# Tuning a minibinder against ribosomal protein uL24

Our target is large ribosomal subunit protein uL24 from Caulobacter vibrioides: MAAKIKKGDRVVVLAGKDKGKQGSVLQVLPKDNRVVVEGVNMVSRHTKPTQADPQGGIKNKEAALHVSNVAVVDSNGKPTRVGFKIEGDKKVRVAKTTGEVING

Our starting design is a helical minibinder of 73 residues: DEERDFRRALNQLRATRARVIREGDYSLAMTMRALSIFSDFTEKYPGVSEERRDELRDLVLEIMVAVQEGREQ

Computed backbone of the complex, before any changes:
């Protein structure tokens, strides 16, 4: 279940070279338990010249991060744990710091 | 070993929390200290149980929130 972090959530990085940085989740990779965060974990890739891209060169892109190394930021901009509660028949995410539902 | 290092990390985080909450040290250095303790431990022991990881992670989040709230006042 990769329900804790969704595309569009704001997160803060907890470990590695980018610890302390915040950004929006661009993509979730649920099979790998990883996320891609805007402006975080930037890597440079050498691209070979091809017929589609004859120029090639060095390109910068966000690489994925493991979900255990990020935390969701609540509506007040504060890092929080994500919990779940039942509202009617639905399971919804809540910020444990505020008790508020997280809609991402 | 993992057990000794885990207890050390817990104690360091608890001390950092006390400096923020009890002593009012709301410097960003306190946030970075908490993050570094967590980052160093989880990089050394990537196979650590979710329970231990969550215990350290919860303290880090508490410290980060306390620093942020202290700075907003």
């Amino acid at each position: 279940m990769a329900a804790k972090i969704k595309k569009g959530d704001r997160v803060v990085v907890l470990a590695g070279k980018d610890k302390g940085k915040q950004g929006s989740v661009l993509q979730v990779l649920p099979k790998d338990n990883r996320v891609v965060v805007e402006g975080v974990n930037m890597v440079s890739r050498h691209t070979k010249p091809t017929q589609a891209d004859p120029q090639g060169g060095i390109k910068n892109k966000e690489a994925a991060l493991h979900v255990s190394n990020v935390a969701v930021v609540d509506s007040n901009g504060k890092p929080t744990r994500v919990g779940f509660k039942i509202e009617g028949d639905k399971k919804v995410r809540v910020a444990k710091t505020t008790g508020e539902v997280i809609n991402g | 070993d993992e057990e000794r290092d885990f207890r050390r990390a817990l104690n360091q985080l608890r001390a950092t929390r006390a400096r923020v909450i009890r002593e009012g040290d709301y410097s960003l250095a306190m946030t970075m200290r908490a993050l570094s303790i967590f980052s160093d431990f989880t990089e050394k022991y990537p196979g650590v149980s979710e329970e231990r990881r969550d215990e350290l992670r919860d303290l880090v989040l508490e410290i980060m929130v306390a620093v942020q709230e202290g700075r907003e006042q």

The target site combines a nonpolar patch (Val12, Leu14, Ala15, Ala71, Pro79), exposed loop backbone and positively charged Lys19, Lys78 and Arg81. The binder's second helix lies along the target's Leu14 to Lys19, and its third runs from the target's Ser68 toward Lys78.

Every structure and binding outcome here is a model's prediction, not a laboratory measurement. Each trial mutates the best binder so far, which we call the parent sequence.

## Ser39Arg + Arg53Gln

The binder's Ser39 touches the target's Ala15 and hydrogen-bonds to the Gly16 backbone, while Arg53 rests on the target's Ser68. As modelled, this variant should bind far less tightly than the parent sequence. The model cannot place it confidently, perhaps because arginine overfills serine's close-fitting spot.

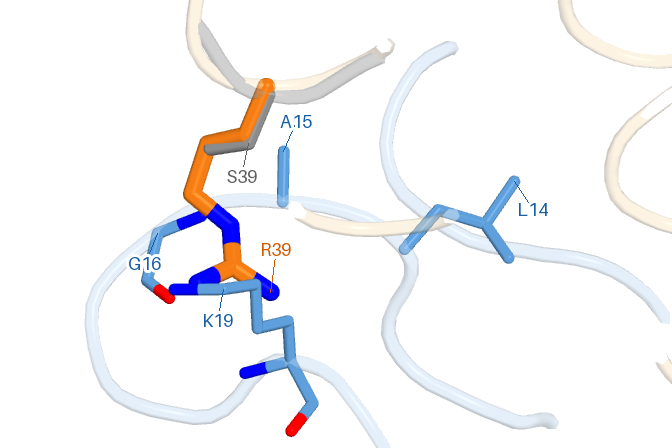
Ser39Arg, overlaid on the parent's pose, with the old side chain gray, the new one orange and target Leu14, Ala15, Gly16 and Lys19 blue. These views use one predicted model apiece and draw its polar contacts as dashes; the discussion ignores those that don't recur across predictions.

## Glu43Gly + Glu69Tyr

Glu43 grazes the target's Gly16, and Glu69 lies against its Lys78. The variant is predicted to bind less avidly than the parent sequence. Gly43 has no steady contact, Tyr69 only brushes Lys78, and Val65 leaves the target's Pro79. Removing two acids beside a basic surface may be the cost.

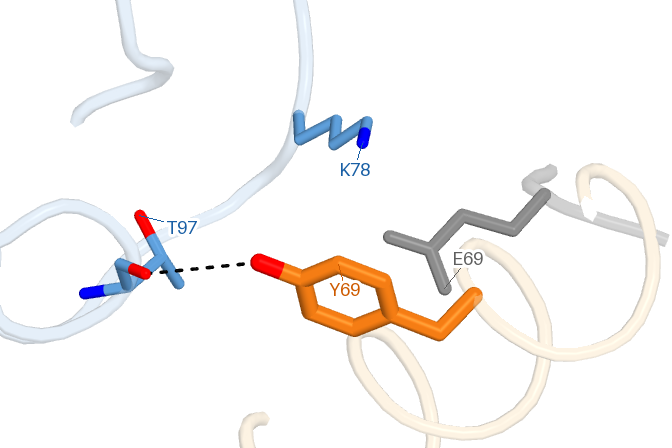
Glu69Tyr beside target Lys78 and Thr97.

## Leu35Tyr + Leu61Glu

Both leucines cover the target's Leu14, with Leu35 also reaching Lys19 and Leu61 reaching Ala71. Per the model, this pair probably lowers affinity sharply. No reliable pose emerges; burying a charge against nonpolar residues is one plausible reason.

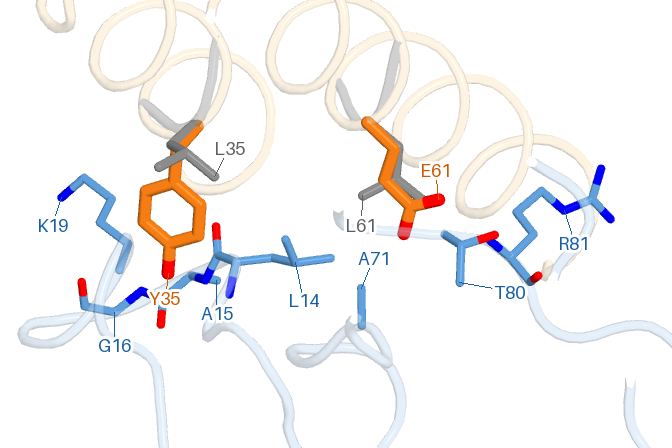
Leu35Tyr + Leu61Glu, overlaid on the parent's pose, near target Leu14, Lys19 and Ala71.

## Leu35Glu + Arg57His + Leu61Tyr

Here the same leucines change along with Arg57, which lies on the target's Leu14 and hydrogen-bonds to the Val70 backbone. As computed, the variant should bind much more weakly. Its placement is uncertain, possibly because three of Leu14's partners change at once.

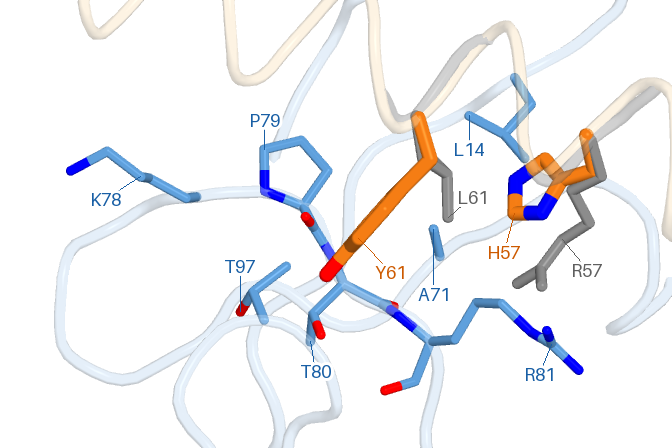
Leu61Tyr + Arg57His, overlaid on the parent's pose, near target Leu14, Ala71 and Arg81.

## Thr31Tyr + Arg57Ile

Thr31, on the second helix, has no steady target contact; Arg57 meets the target's Leu14 and Val70. This variant is predicted to bind more avidly, and it becomes the parent sequence.

Tyr31 brushes the target's Val12, and Ile57 sits against its Arg81. The binder's Asp54 gains a salt bridge to Arg81, while Leu61 shifts from Leu14 to Pro79. Removing a positive charge near Arg81 may help, though we cannot separate the two mutations.

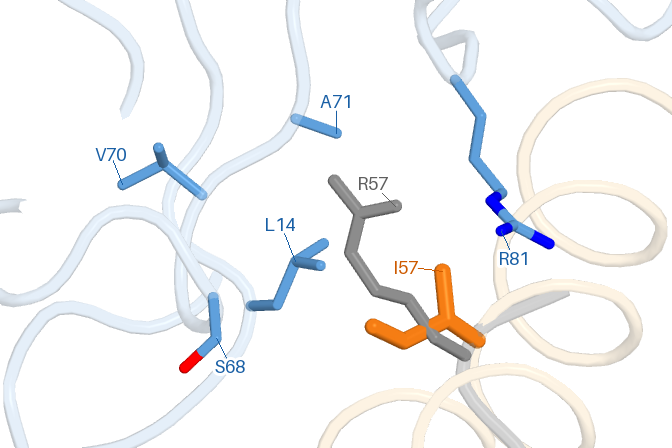
Arg57Ile among target Leu14, Val70 and Arg81.

## Leu35Asp + Glu72Tyr

Leu35 covers the target's Leu14 and Lys19, and Glu72 forms a salt bridge with its Lys78. Per the model, these mutations probably cut affinity steeply. There is no dependable pose, and losing either nonpolar cover or the charge pair could be responsible.

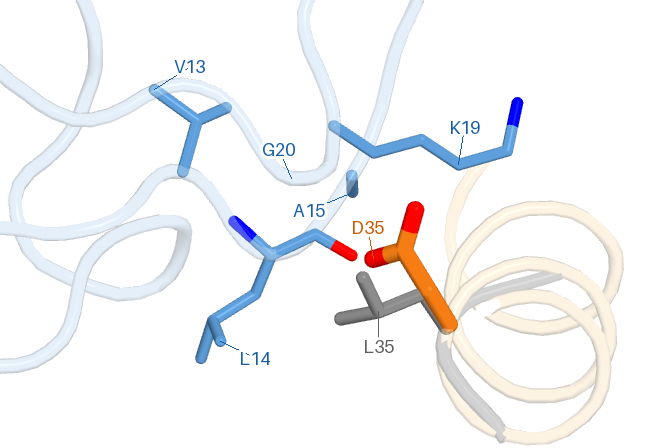
Leu35Asp, overlaid on the parent's pose, near target Leu14 and Lys19.

## Leu35Gln + Arg53Lys

We again change Leu35, over the target's Leu14 and Lys19, now with Arg53, which contacts its Ser68. The prediction is that the variant should bind far less tightly. It finds no convincing pose although position 53 keeps its charge, suggesting a need for leucine's nonpolar surface or arginine's particular shape.

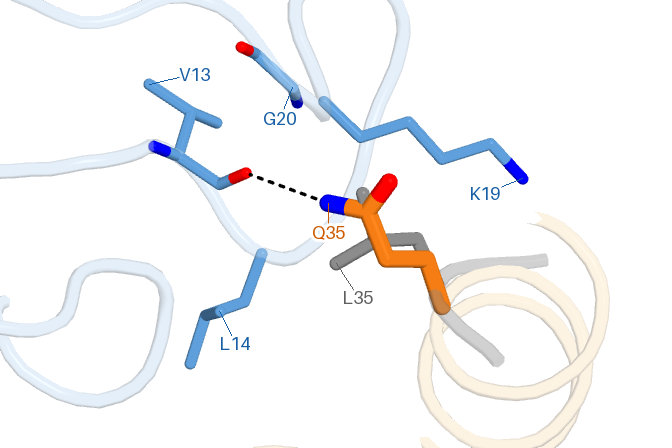
Leu35Gln beside target Leu14 and Lys19.

## Leu35Trp + Asp54Trp

Leu35 rests on the target's Leu14 and Lys19, while Asp54 pairs with its Arg81. This variant is expected to bind much less avidly. The model cannot settle its position. Tryptophan may be too bulky at 35, and at 54 it cannot form a salt bridge.

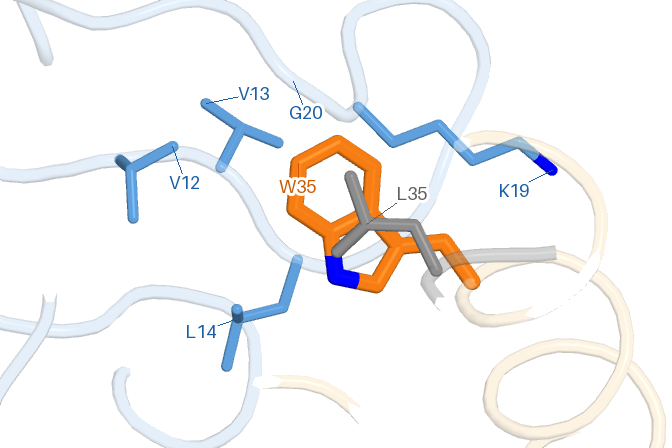
Leu35Trp near target Val12, Leu14 and Lys19.

## Thr42Val + Ile57Val + Leu61Phe

Thr42 grazes the target's Ala15, Ile57 contacts Arg81, and Leu61 lies across Pro79, Thr80 and Arg81. Per the model, this combination probably boosts affinity, so all three mutations carry forward.

Phe61 keeps leucine's contacts and adds Leu14 and Ala71. Val42 and Val57 only skim Ala15 and Arg81, respectively, and Asp54 gains a backbone hydrogen bond with Arg81. The ring plausibly fills the patch better, though its contribution is not isolated.

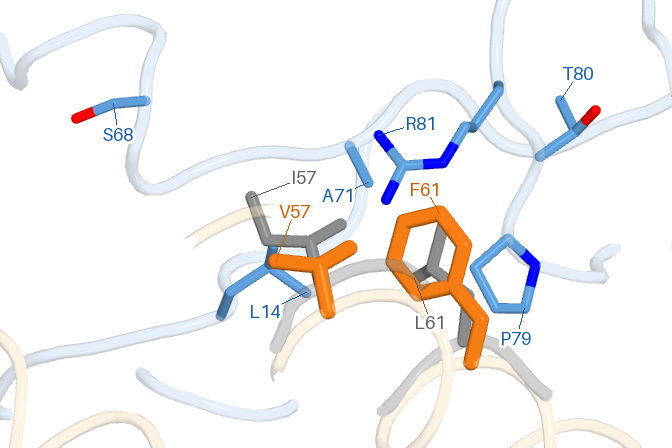
Leu61Phe + Ile57Val among target Leu14, Ala71, Pro79 and Arg81.

## Met32Leu + Phe38Met

Met32 leans on the target's Lys19, and Phe38 covers its Leu14 and Ala15. As modelled, the variant should bind far less tightly. Leu32 hardly reaches Lys19, Met38 keeps only Leu14, and both Ser39 and Glu43 lose hydrogen bonds to the target's Gly16 backbone. The original shapes seem to seat this helix in a way that nonpolar character alone cannot.

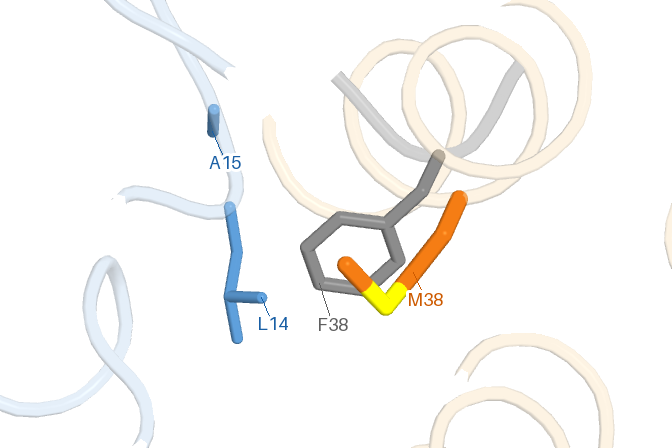
Phe38Met beside target Leu14 and Ala15.

## Arg17Glu + Val57Arg

Arg17, on the first helix, has no steady target contact, and Val57 skims the target's Arg81. This variant is predicted to bind less avidly. Glu17 stays off the interface and Arg57 regains Leu14, but Arg53 and Asp54 lose backbone hydrogen bonds with the target's Ser68 and Arg81. Again, arginine appears a poor neighbor for Arg81.

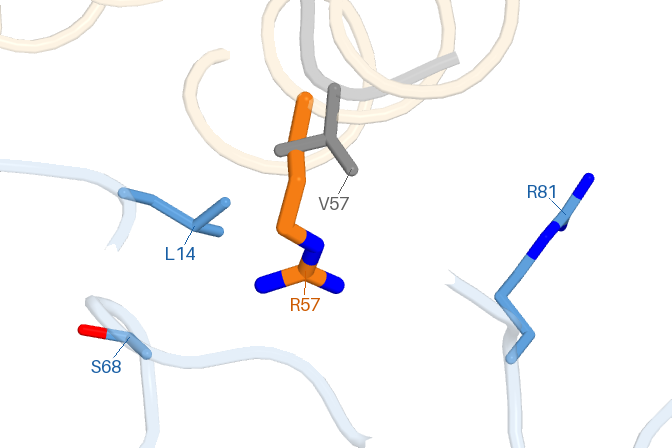
Val57Arg among target Leu14, Ser68 and Arg81.

## Val57Leu + Phe61Gln

Val57 sits lightly against the target's Arg81, while Phe61 spans the patch from Leu14 to Arg81. Per the model, the pair probably lowers affinity greatly. No trustworthy pose remains. Since isoleucine is tolerated at 57, the polar amide at 61 is the likelier cause.

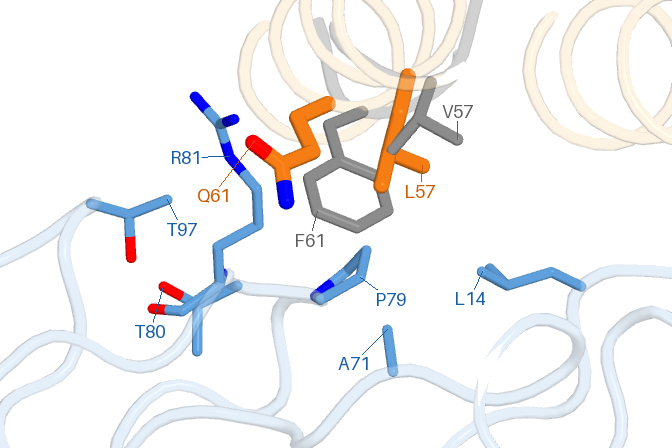
Phe61Gln + Val57Leu near target Leu14, Ala71, Pro79 and Arg81.

## Arg53Ile + Gln68Lys

The binder's Arg53 and Gln68 hydrogen-bond to the target backbone at Ser68 and Gly77, respectively, and Gln68 also touches Lys78. As computed, this variant should bind much more weakly. Its pose is unresolved. Isoleucine's side chain cannot hydrogen-bond, and the new lysine may repel Lys78.

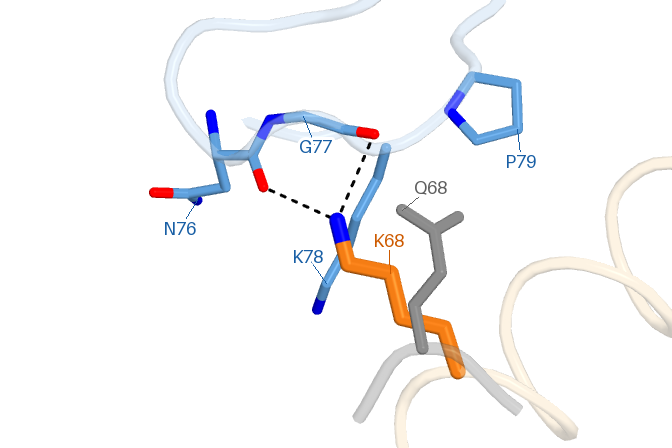
Gln68Lys beside target Gly77 and Lys78.

## Asp1Ser + Val65Gln

Asp1, at the binder's tip, makes no steady contact, and Val65 rests on the target's Lys78 and Pro79. The variant is expected to bind more avidly, and it becomes the parent sequence. Gln65 keeps both contacts and adds a hydrogen bond to the Pro79 backbone. With Ser1 still off the interface, that bond is the likelier explanation.

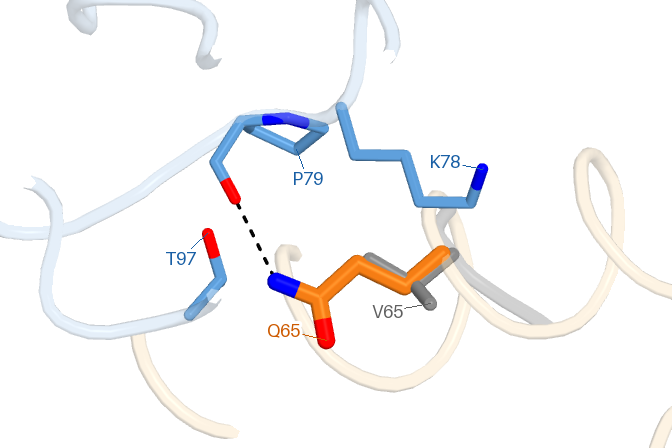
Val65Gln beside target Lys78 and Pro79.

## Phe61Leu + Gln65Val

Phe61 bridges the target's Leu14 and Pro79, and Gln65 bonds to the Pro79 backbone. Per the model, restoring the starting residues probably lowers affinity. Leu61 loses Leu14, which Val57 picks up, and the hydrogen bonds from positions 54 and 65 disappear. This suggests that the ring, the amide or both matter.

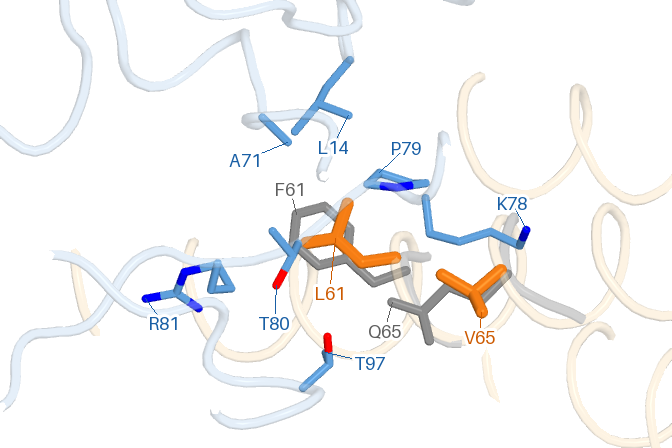
Phe61Leu + Gln65Val near target Leu14, Lys78 and Pro79.

## Arg22Glu + Tyr31Thr + Phe61Leu

Arg22 has no steady contact, Tyr31 brushes the target's Val12, Gly20 and Gln22, and Phe61 covers the central patch. The prediction is that the variant should bind far less tightly.

Glu22 and Thr31 hold no target contacts, and Leu61 misses Leu14 and Ala71. Gln65 and Glu72 let go of the target's Lys78. Arg53 gains hydrogen bonds to its Ser68 and Asn69, and Val57 reaches Leu14, but these apparently cannot make up for the losses.

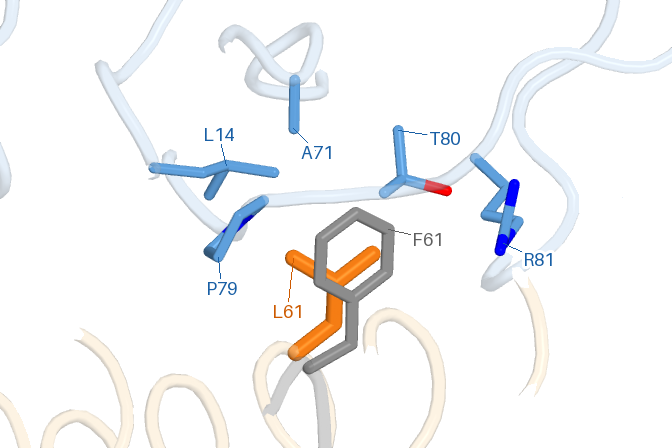
Phe61Leu among target Leu14, Ala71, Pro79 and Arg81.

## Leu35Gln + Glu43His + Gln65Trp

Leu35 covers the target's Leu14 and Lys19, while Glu43 and Gln65 hydrogen-bond to its backbone at Gly16 and Pro79. This variant is predicted to bind far less avidly. The model offers no firm placement, and with both helices disturbed we cannot single out a cause.

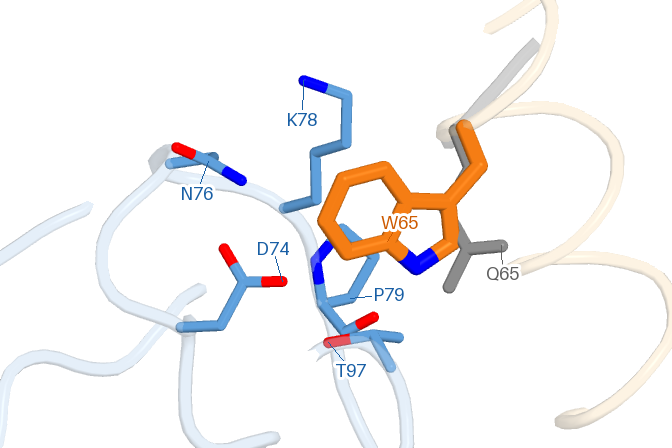
Gln65Trp, overlaid on the parent's pose, near target Lys78 and Pro79.

## Asp58Trp + Glu69Val

Asp58 forms a salt bridge with the target's Arg81, and Glu69 lies against its Lys78. Per the model, these mutations probably reduce affinity severely. Both replacements only graze those partners, Asp54 loses its backbone hydrogen bond, and Gln65 no longer packs against Lys78 or Pro79. The acids seem to hold the third helix along this basic loop.

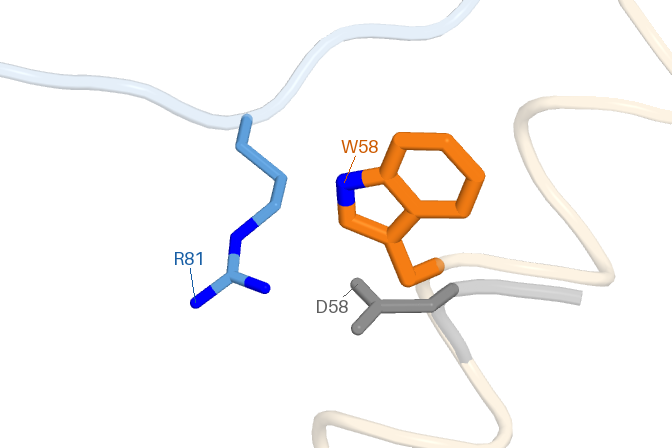
Asp58Trp beside target Arg81.

## What the target asks of a binder

The best design carries Asp1Ser + Thr31Tyr + Thr42Val + Arg57Val + Leu61Phe + Val65Gln. It is predicted to bind far better than the start, with a confidently modelled interface.

Its sequence is: SEERDFRRALNQLRATRARVIREGDYSLAMYMRALSIFSDFVEKYPGVSEERRDELVDLVFEIMQAVQEGREQ

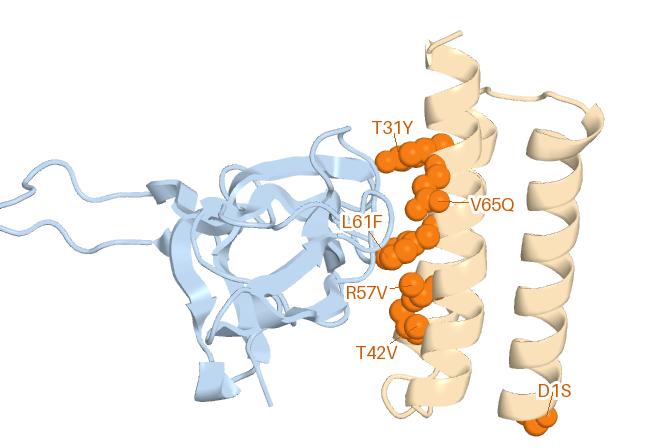
The final complex, with the target pale blue, the binder pale orange and side chains that differ from the start as orange spheres.

Because mutations always come in groups, our lessons about single positions are inferences. The predictions favor a closely fitted nonpolar center: the binder's Leu35, Phe38 and Phe61 around the target's Leu14, with Met32 on Lys19 and Met64 on Val12 and Pro79. Near Arg81, they prefer a compact, uncharged residue at binder position 57.

Around that center, they favor hydrogen bonds to the target backbone from the binder's Ser39, Glu43, Arg53, Gln65 and Gln68. They also favor acids facing the basic loop, with Asp54 and Asp58 at the target's Arg81, and Glu69 and Glu72 at its Lys78.

The predictions argue against polar or oversized replacements for Leu35, polar groups at 61, added positive charge beside the target's Lys78 or Arg81, and trading those acids for uncharged side chains.